Side-chain requirements of an antibody interface with a Bacteroidales toxin

The target was the toxin component of a Bacteroidales toxin-antitoxin system, or possibly one domain of it, and the binder was an antibody Fv. All structures were modeled, so every effect on binding reported here is a prediction rather than a measurement.

Target sequence: MLRDKEINKILESSSMIVCGYAFMWMEDGNIRIIGLNNPNHALVIRPNGEVLETNMDDVEVEIVIGYWTRNQKYMKEDS

Starting Fv: VH: QVQLQQSGAELMKPGASVKISCKATGYTSTNYIFAWVKQRPGHGLEWIGEILPGMGIINYNEKFKGKATFTADTSSNTAYMQLSSLTSEDSAVYYCARGDIDDPDEEYWGQGTTLTVSS VL: DIQMTQTTSSLSASLGDRVTISCRASQDVGLGVNWYQQKPDGTVKLLIYYRRRLQSGVPSRFSGSGSGTDYSLTISNLEQEDIATYFCQQLYHEADTFGGGTKLEIK

Predicted structure:
Amino acid sequence: MLRDKEINKILESSSMIVCGYAFMWMEDGNIRIIGLNNPNHALVIRPNGEVLETNMDDVEVEIVIGYWTRNQKYMKEDS
Amino acid sequence: QVQLQQSGAELMKPGASVKISCKATGYTSTNYIFAWVKQRPGHGLEWIGEILPGMGIINYNEKFKGKATFTADTSSNTAYMQLSSLTSEDSAVYYCARGDIDDPDEEYWGQGTTLTVSS
Amino acid sequence: DIQMTQTTSSLSASLGDRVTISCRASQDVGLGVNWYQQKPDGTVKLLIYYRRRLQSGVPSRFSGSGSGTDYSLTISNLEQEDIATYFCQQLYHEADTFGGGTKLEIK
Repeated sequence: MLRDKEINKILESSSMIVCGYAFMWMEDGNIRIIGLNNPNHALVIRPNGEVLETNMDDVEVEIVIGYWTRNQKYMKEDS
Repeated sequence: QVQLQQSGAELMKPGASVKISCKATGYTSTNYIFAWVKQRPGHGLEWIGEILPGMGIINYNEKFKGKATFTADTSSNTAYMQLSSLTSEDSAVYYCARGDIDDPDEEYWGQGTTLTVSS
Repeated sequence: DIQMTQTTSSLSASLGDRVTISCRASQDVGLGVNWYQQKPDGTVKLLIYYRRRLQSGVPSRFSGSGSGTDYSLTISNLEQEDIATYFCQQLYHEADTFGGGTKLEIK
């Protein structure tokens, strides 16, 4: 119930979903990434992949930055 | 297991057009990419572009805009590349590759299609 | 477009050797590097994605590394079946540019 409502809110604000992670542009041009299977896990990066904030472990961070790097060209401002 | 089957070799005259097909079988993903790659004899691999039918995206390497045109038939899981206004510089082996956006470990290549353009 | 440069076009090594193939990007490409093997018969296979991740079924003697502009593919304990041409590819910028290739011969 609460988890479903939280997930729907994340999906509505996201620009791209890859491998169970929601990616969204922040107003400052950075990217916020939330794990849909564990929404308490979040990552904030610069567009070049530099980590600004996270509570994900290093293995998860590297995987998610890989998803960002490969798929960022599909997440243009008009998509 | 995903398998990609490309159409057979083509012998063409300058100025003609050719359409190369790439059929995927054994896949279950709906969020996929078909990419096209050129390899001239004695040269490396050259990325032509990609089509993502589920997202309505087509990206061309700027070098191939006007030369290559991508289409896809989702009902037959087949991608097509048309090459127009053929010259001898278009003589090459052309590969298709299919990837899965939601599984980067799932990338497979076709066997290649040889195109020879001769006067 | 980002240029990917493999300055070594061909390389000879003995069976059992450790071989490193280099690739330089014209700008920082982060994790956006794949490595491919092309066998002499023309068959192309993905070996490494996201700089260091092995594709399923690829022997563990293959590894990838690097950061910024400098990337490497390493083959430990070289085997006869490793005769091939190896290509790097960047996937950071829209044109997924390949390096020129490094042909590996055993001897």

The site comprised a helical surface running from V59 to Y74, the strand residues I17 and V18, and the loop residues C19 and N48. Target residues carry no prefix, whereas H: and L: mark the binder's heavy and light chains, each numbered sequentially rather than by an antibody convention. Initially, the light chain covered the stretch from E62 to K73, while the heavy chain surrounded Y74 and reached V18, C19, Y67 and K73. Each variant was built on and compared with the best design so far, termed the incumbent.

1. The substitution H:G99R, in CDR-H3, was predicted to boost binding. Glycine had made no stable contact, whereas arginine packed against R70 and hydrogen-bonded to N71 and Y74. These gains apparently outweighed both the proximity of two positive charges and the loss of L:L31 packing on G66. The variant became the incumbent.

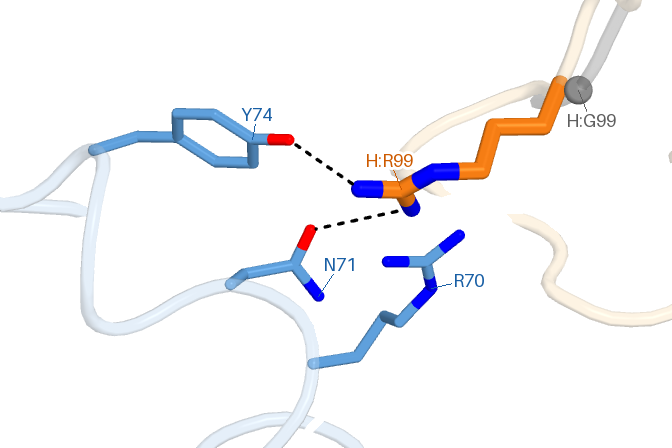
H:G99R near R70, N71 and Y74, with the old side chain gray, the new one orange and target residues blue. Throughout, dashed lines are the polar contacts of just the one model drawn; a bond that most other predictions lack is treated as absent in the text.

2. With L:Y92F, in CDR-L3, predicted binding was essentially unchanged. The incumbent's tyrosine rested against N48, and phenylalanine lay against T69 instead. The hydroxyl therefore seemed dispensable, but the substitution was not retained.

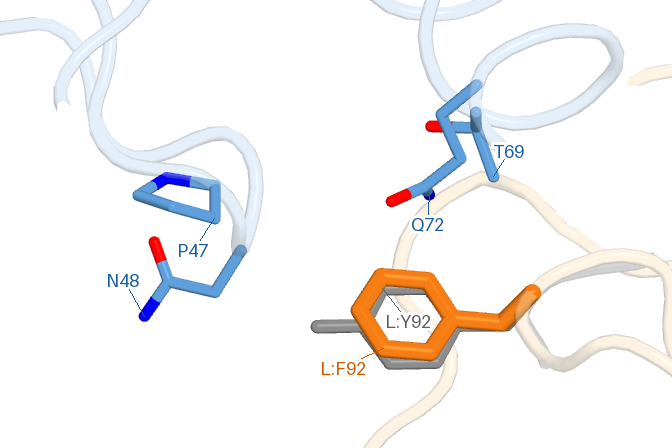
L:Y92F with target residues P47, N48, T69 and Q72.

3. L:L31N, in CDR-L1, was predicted to diminish binding sharply. Leucine had packed against E62 and I65, and with asparagine no reliable complex could be modeled. A polar amide was probably a poor replacement beside the nonpolar I65.

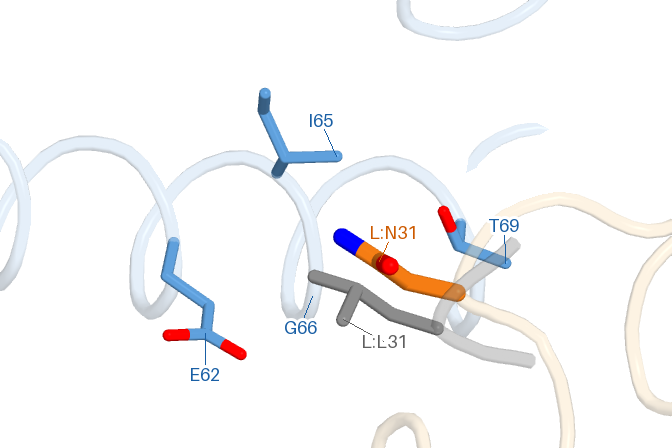
L:L31N with target residues E62, I65, G66 and T69.

4. Together, H:D102E, L:L31F and L:Y92G were also predicted to diminish binding greatly. The original residues had provided, respectively, a hydrogen bond to the C19 backbone, packing on E62 and I65, and packing on N48. The variant's placement was uncertain, and the effects of a longer acid, a bulkier side chain and a deleted ring could not be separated.

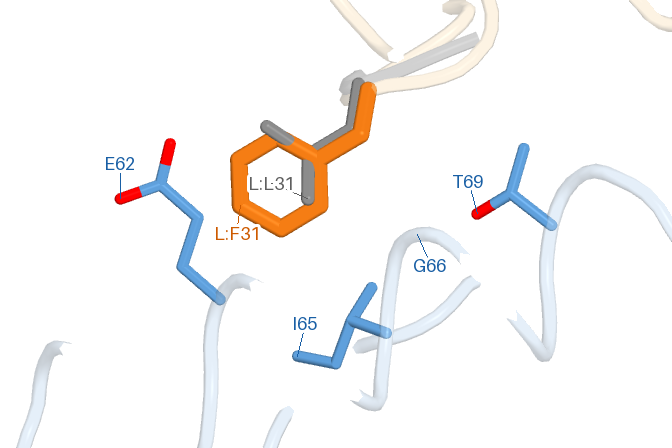
L:L31F with target residues E62, I65, G66 and T69.

5. The combination of H:E50V, H:R99K and L:L91D brought a large drop in predicted binding. Valine could not reproduce the H:E50 salt bridge to K73 or its hydrogen bond to Y74, lysine offered less hydrogen-bonding capacity than arginine, and aspartate replaced a leucine that packed on R70. Without a dependable model of the complex, each remained a possible cause.

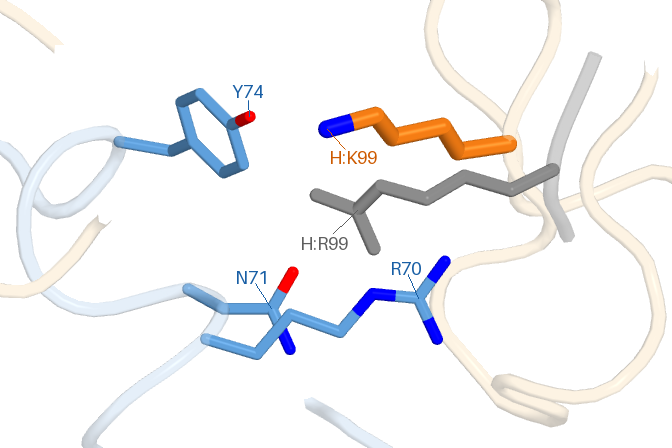
H:R99K with target residues R70, N71 and Y74.

6. A variant carrying H:L52I, H:M55F and L:R53H was predicted to bind far more weakly. In the incumbent, H:L52 packed on Y74, H:M55 grazed it, and L:R53 formed a salt bridge with E62 while lying against I63. Histidine, shorter and mostly neutral, would be unlikely to keep that bridge, although no trustworthy structure emerged to apportion the loss.

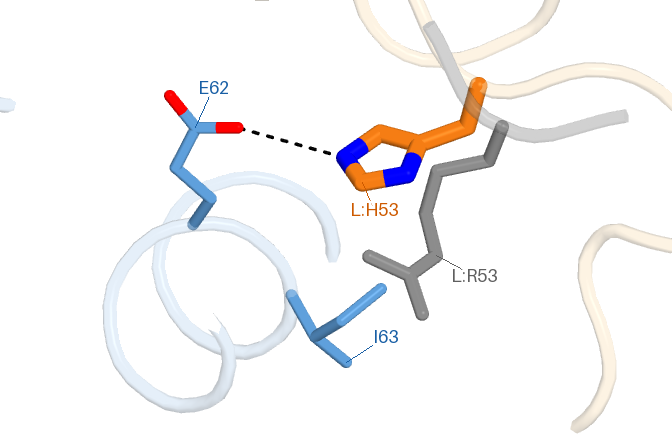
L:R53H with target residues E62 and I63.

7. On its own, L:R53P was predicted to diminish binding severely. It removed the CDR-L2 arginine that engaged E62 and I63, and the Fv could no longer be placed with confidence. Because proline also constrains the backbone, loop distortion may have compounded the loss of charge.

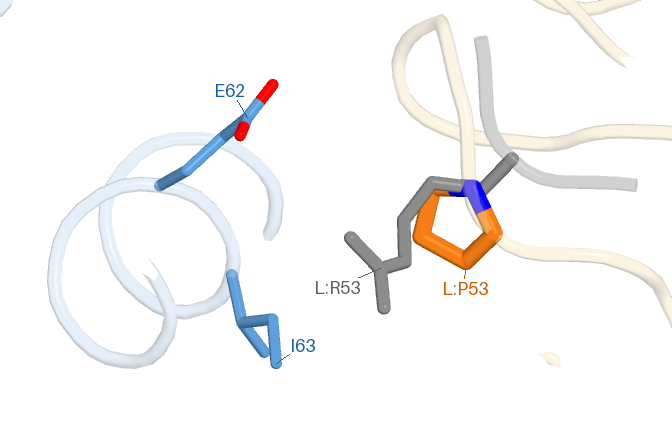
L:R53P with target residues E62 and I63.

8. L:Y92N left predicted binding about level. Asparagine gave up the packing on N48 and only brushed T69 and Q72. As with phenylalanine, the result suggested that this position contributed little, and the incumbent stood.

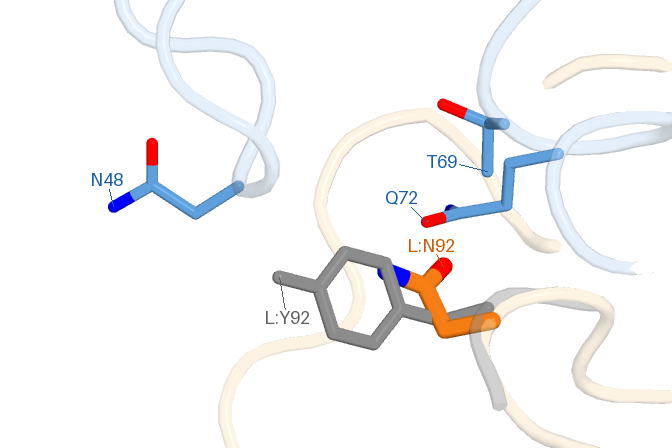
L:Y92N with target residues N48, T69 and Q72.

9. Introducing H:R99Q, H:I101N and H:D103I into CDR-H3 was predicted to diminish binding substantially. Glutamine packed on and hydrogen-bonded to R70 but lost arginine's bonds to N71 and Y74. H:N101 bonded to N71 in place of packing on V18, and H:I103 lost a marginal contact with C19. The H:D102 bond to the C19 backbone and H:P104 packing on Y67 also disappeared. New contacts elsewhere, including those of L:D28 with N48, apparently could not offset this rearrangement.

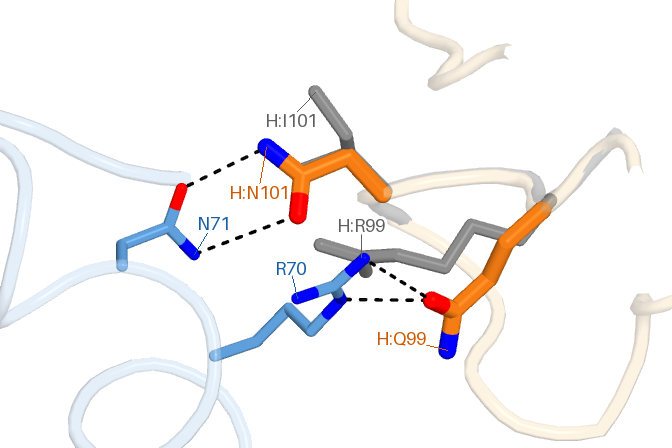
H:R99Q and H:I101N near R70 and N71, with the old binder superimposed on the new pose.

10. H:N31A, in CDR-H1, had no appreciable effect on predicted binding. Asparagine had only skimmed I17, and alanine made no lasting contact, consistent with a peripheral position. The substitution was not kept.

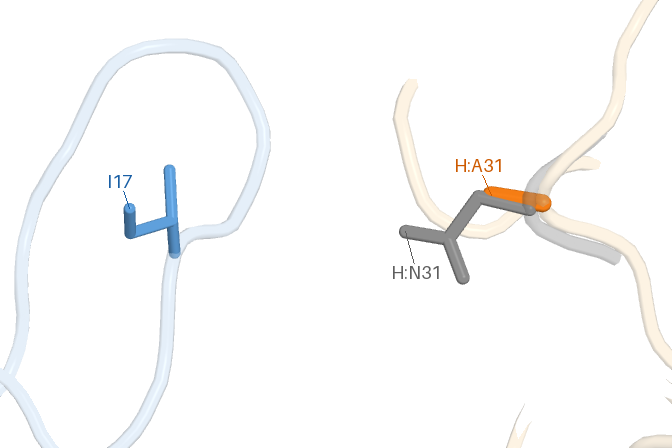
H:N31A with target residue I17.

11. When H:E50I, L:R52N and L:L91N were combined, predicted binding fell steeply. The first two removed the charges needed for salt bridges to K73 and E62, and the third made a residue that packed on R70 polar. No credible pose was obtained, and no single substitution could be blamed.

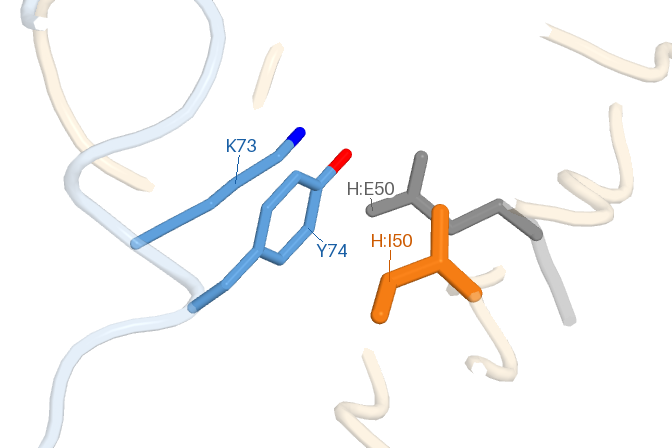
H:E50I with target residues K73 and Y74.

12. L:R52S alone was predicted to diminish binding, though less drastically. The short, neutral serine lost the salt bridge to E62 and found no other partner, while H:D102 gained packing on C19. The neighboring arginines L:R51 and L:R53 thus did not appear to make L:R52 redundant.

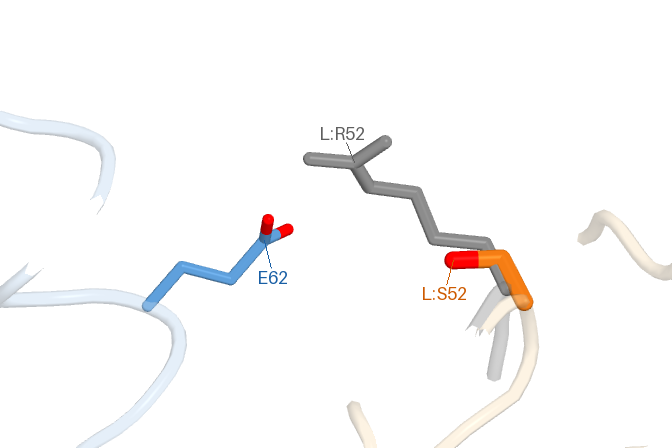
L:R52S with target residue E62.

13. L:L91F, in CDR-L3, was predicted to boost binding. Leucine had packed only on R70, whereas phenylalanine covered T69 as well. The broader ring plausibly fitted this part of the helix better, even though a backbone hydrogen bond from L:E94 to K73 was lost. This variant became the incumbent.

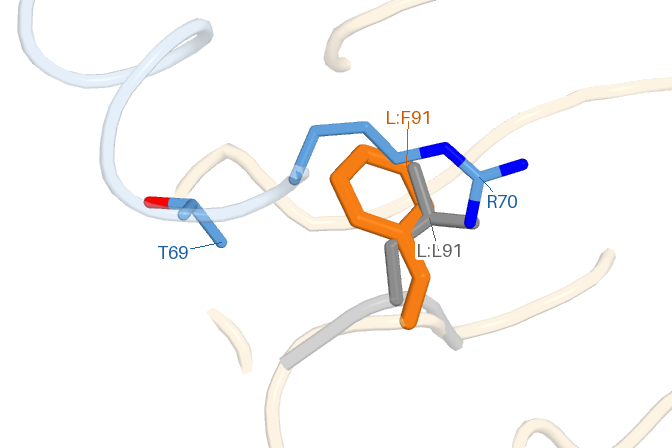
L:L91F with target residues T69 and R70.

14. Predicted binding held steady with L:Y50F, in CDR-L2. Both side chains packed against I63, G66, Y67 and R70, implying that the ring, rather than the hydroxyl, supplied the interaction. The incumbent was retained.

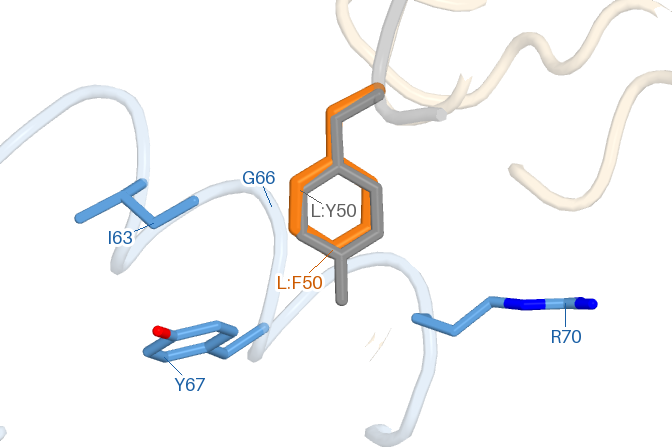
L:Y50F with target residues I63, G66, Y67 and R70.

15. H:E50A, in CDR-H2, was predicted to diminish binding markedly. Alanine still packed on Y74 but lost the hydrogen bond to it and the salt bridge to K73, and H:R99 also lost its bond to Y74. Added contacts with K73 from H:W47 and L:E94 did not compensate, suggesting that the carboxylate anchored this polar network.

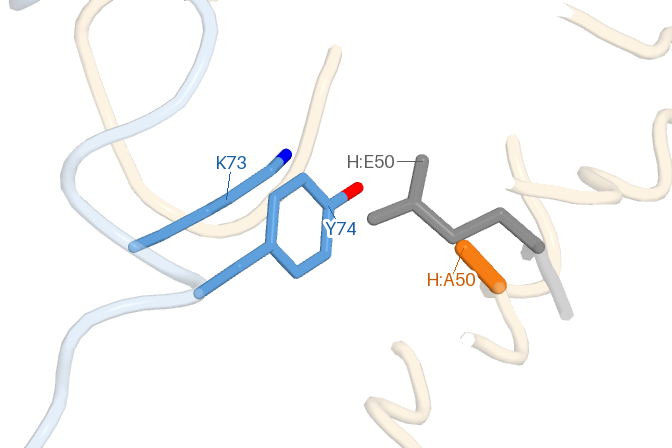
H:E50A with target residues K73 and Y74.

16. Jointly, H:P104Y, L:L31A and L:Y50L produced a large decline in predicted binding. H:Y104 only grazed C19 and Y67, where proline had packed on Y67. L:A31 no longer reached E62 or I65, and L:L50 kept only G66 among the ring's partners. CDR-H3 gained backbone hydrogen bonds with C19 and R70 but lost the H:R99 and H:D102 bonds to Y74 and C19, along with packing on V18. Reduced coverage of the helix was a likely cause, though no substitution was isolated.

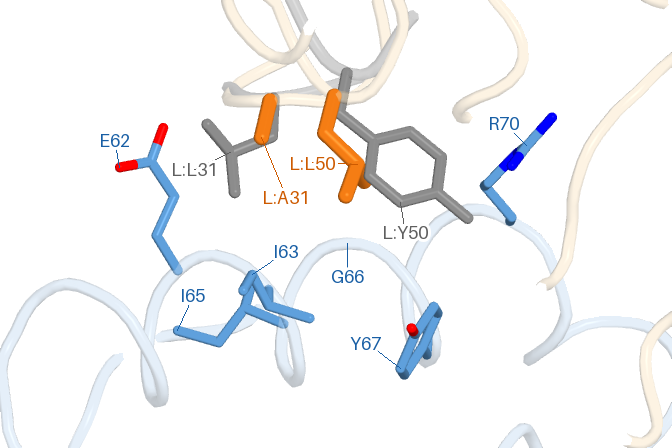
L:Y50L and L:L31A with target residues E62, I63, I65, G66, Y67 and R70.

17. The set H:I33V, L:L31I and L:Y50F was predicted to boost binding. H:V33 preserved packing on Y74, L:I31 added G66 to its contacts with E62 and I65, and L:F50 kept G66 and Y67 but lost I63 and R70. L:Y50F had been neutral alone, yet these mixed contact changes did not establish the source of the gain. All three were carried into the new incumbent.

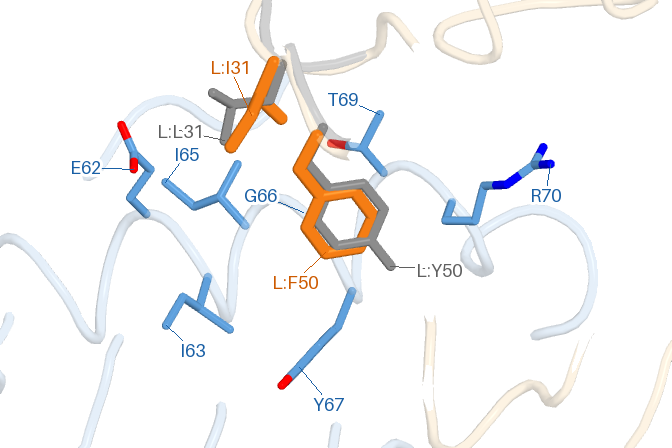
L:Y50F and L:L31I with target residues E62, I63, I65, G66, Y67, T69 and R70.

18. Combining H:V33P, H:D103N and L:R53K was predicted to diminish binding. H:P33 still packed on Y74 and H:N103 remained marginal at C19, but lysine, despite its charge, lost the E62 salt bridge and scarcely reached I63. H:R99 gained a bond to the R70 backbone while approaching the like-charged K73. The lost bridge was a plausible but unisolated cause, and the incumbent stood.

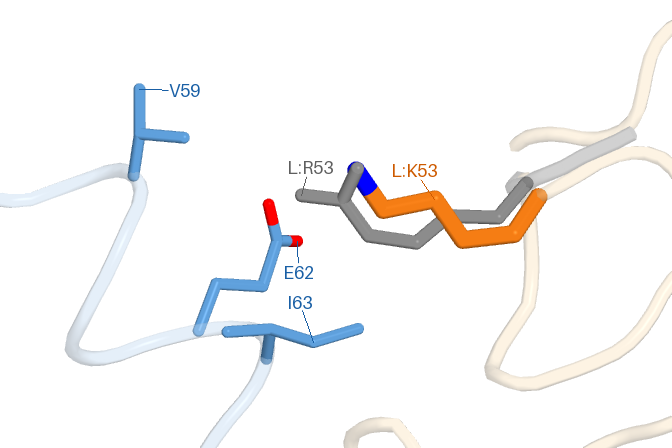
L:R53K with target residues V59, E62 and I63.

The best design overall was variant 17, which carried H:I33V, H:G99R, L:L31I, L:Y50F and L:L91F. It was predicted to bind far better than the starting Fv, although its modeled interface was only moderately certain.

Final Fv: VH: QVQLQQSGAELMKPGASVKISCKATGYTSTNYVFAWVKQRPGHGLEWIGEILPGMGIINYNEKFKGKATFTADTSSNTAYMQLSSLTSEDSAVYYCARRDIDDPDEEYWGQGTTLTVSS VL: DIQMTQTTSSLSASLGDRVTISCRASQDVGIGVNWYQQKPDGTVKLLIYFRRRLQSGVPSRFSGSGSGTDYSLTISNLEQEDIATYFCQQFYHEADTFGGGTKLEIK

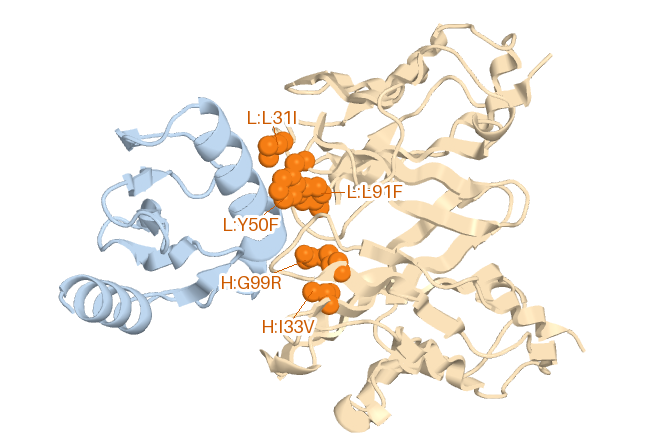
The final complex, with the target pale blue, the binder pale orange and side chains that differ from the start as orange spheres.

Overall, the predictions favored complementary charges at both ends of the helical surface, with close packing between them. At one end, E62 was met by the arginines L:R51, L:R52 and L:R53. At the other, H:E50 engaged K73 and Y74, L:D96 paired with R70 and K73, and an arginine at H:99 bonded to N71 and Y74. Between them, the preferred residues were isoleucine or leucine at L:31, an aromatic ring at L:50 over G66 and Y67, and phenylalanine at L:91 over T69 and R70. Aliphatic residues at H:33, H:52 and H:57 surrounded Y74, while H:I101, H:D102 and H:P104 met V18, C19 and Y67, although none of these was varied alone. L:92 and H:31 appeared tolerant. The predictions argued most clearly against removing the acid at H:50, replacing the arginines at L:52 or L:53, and placing a small polar side chain at L:31.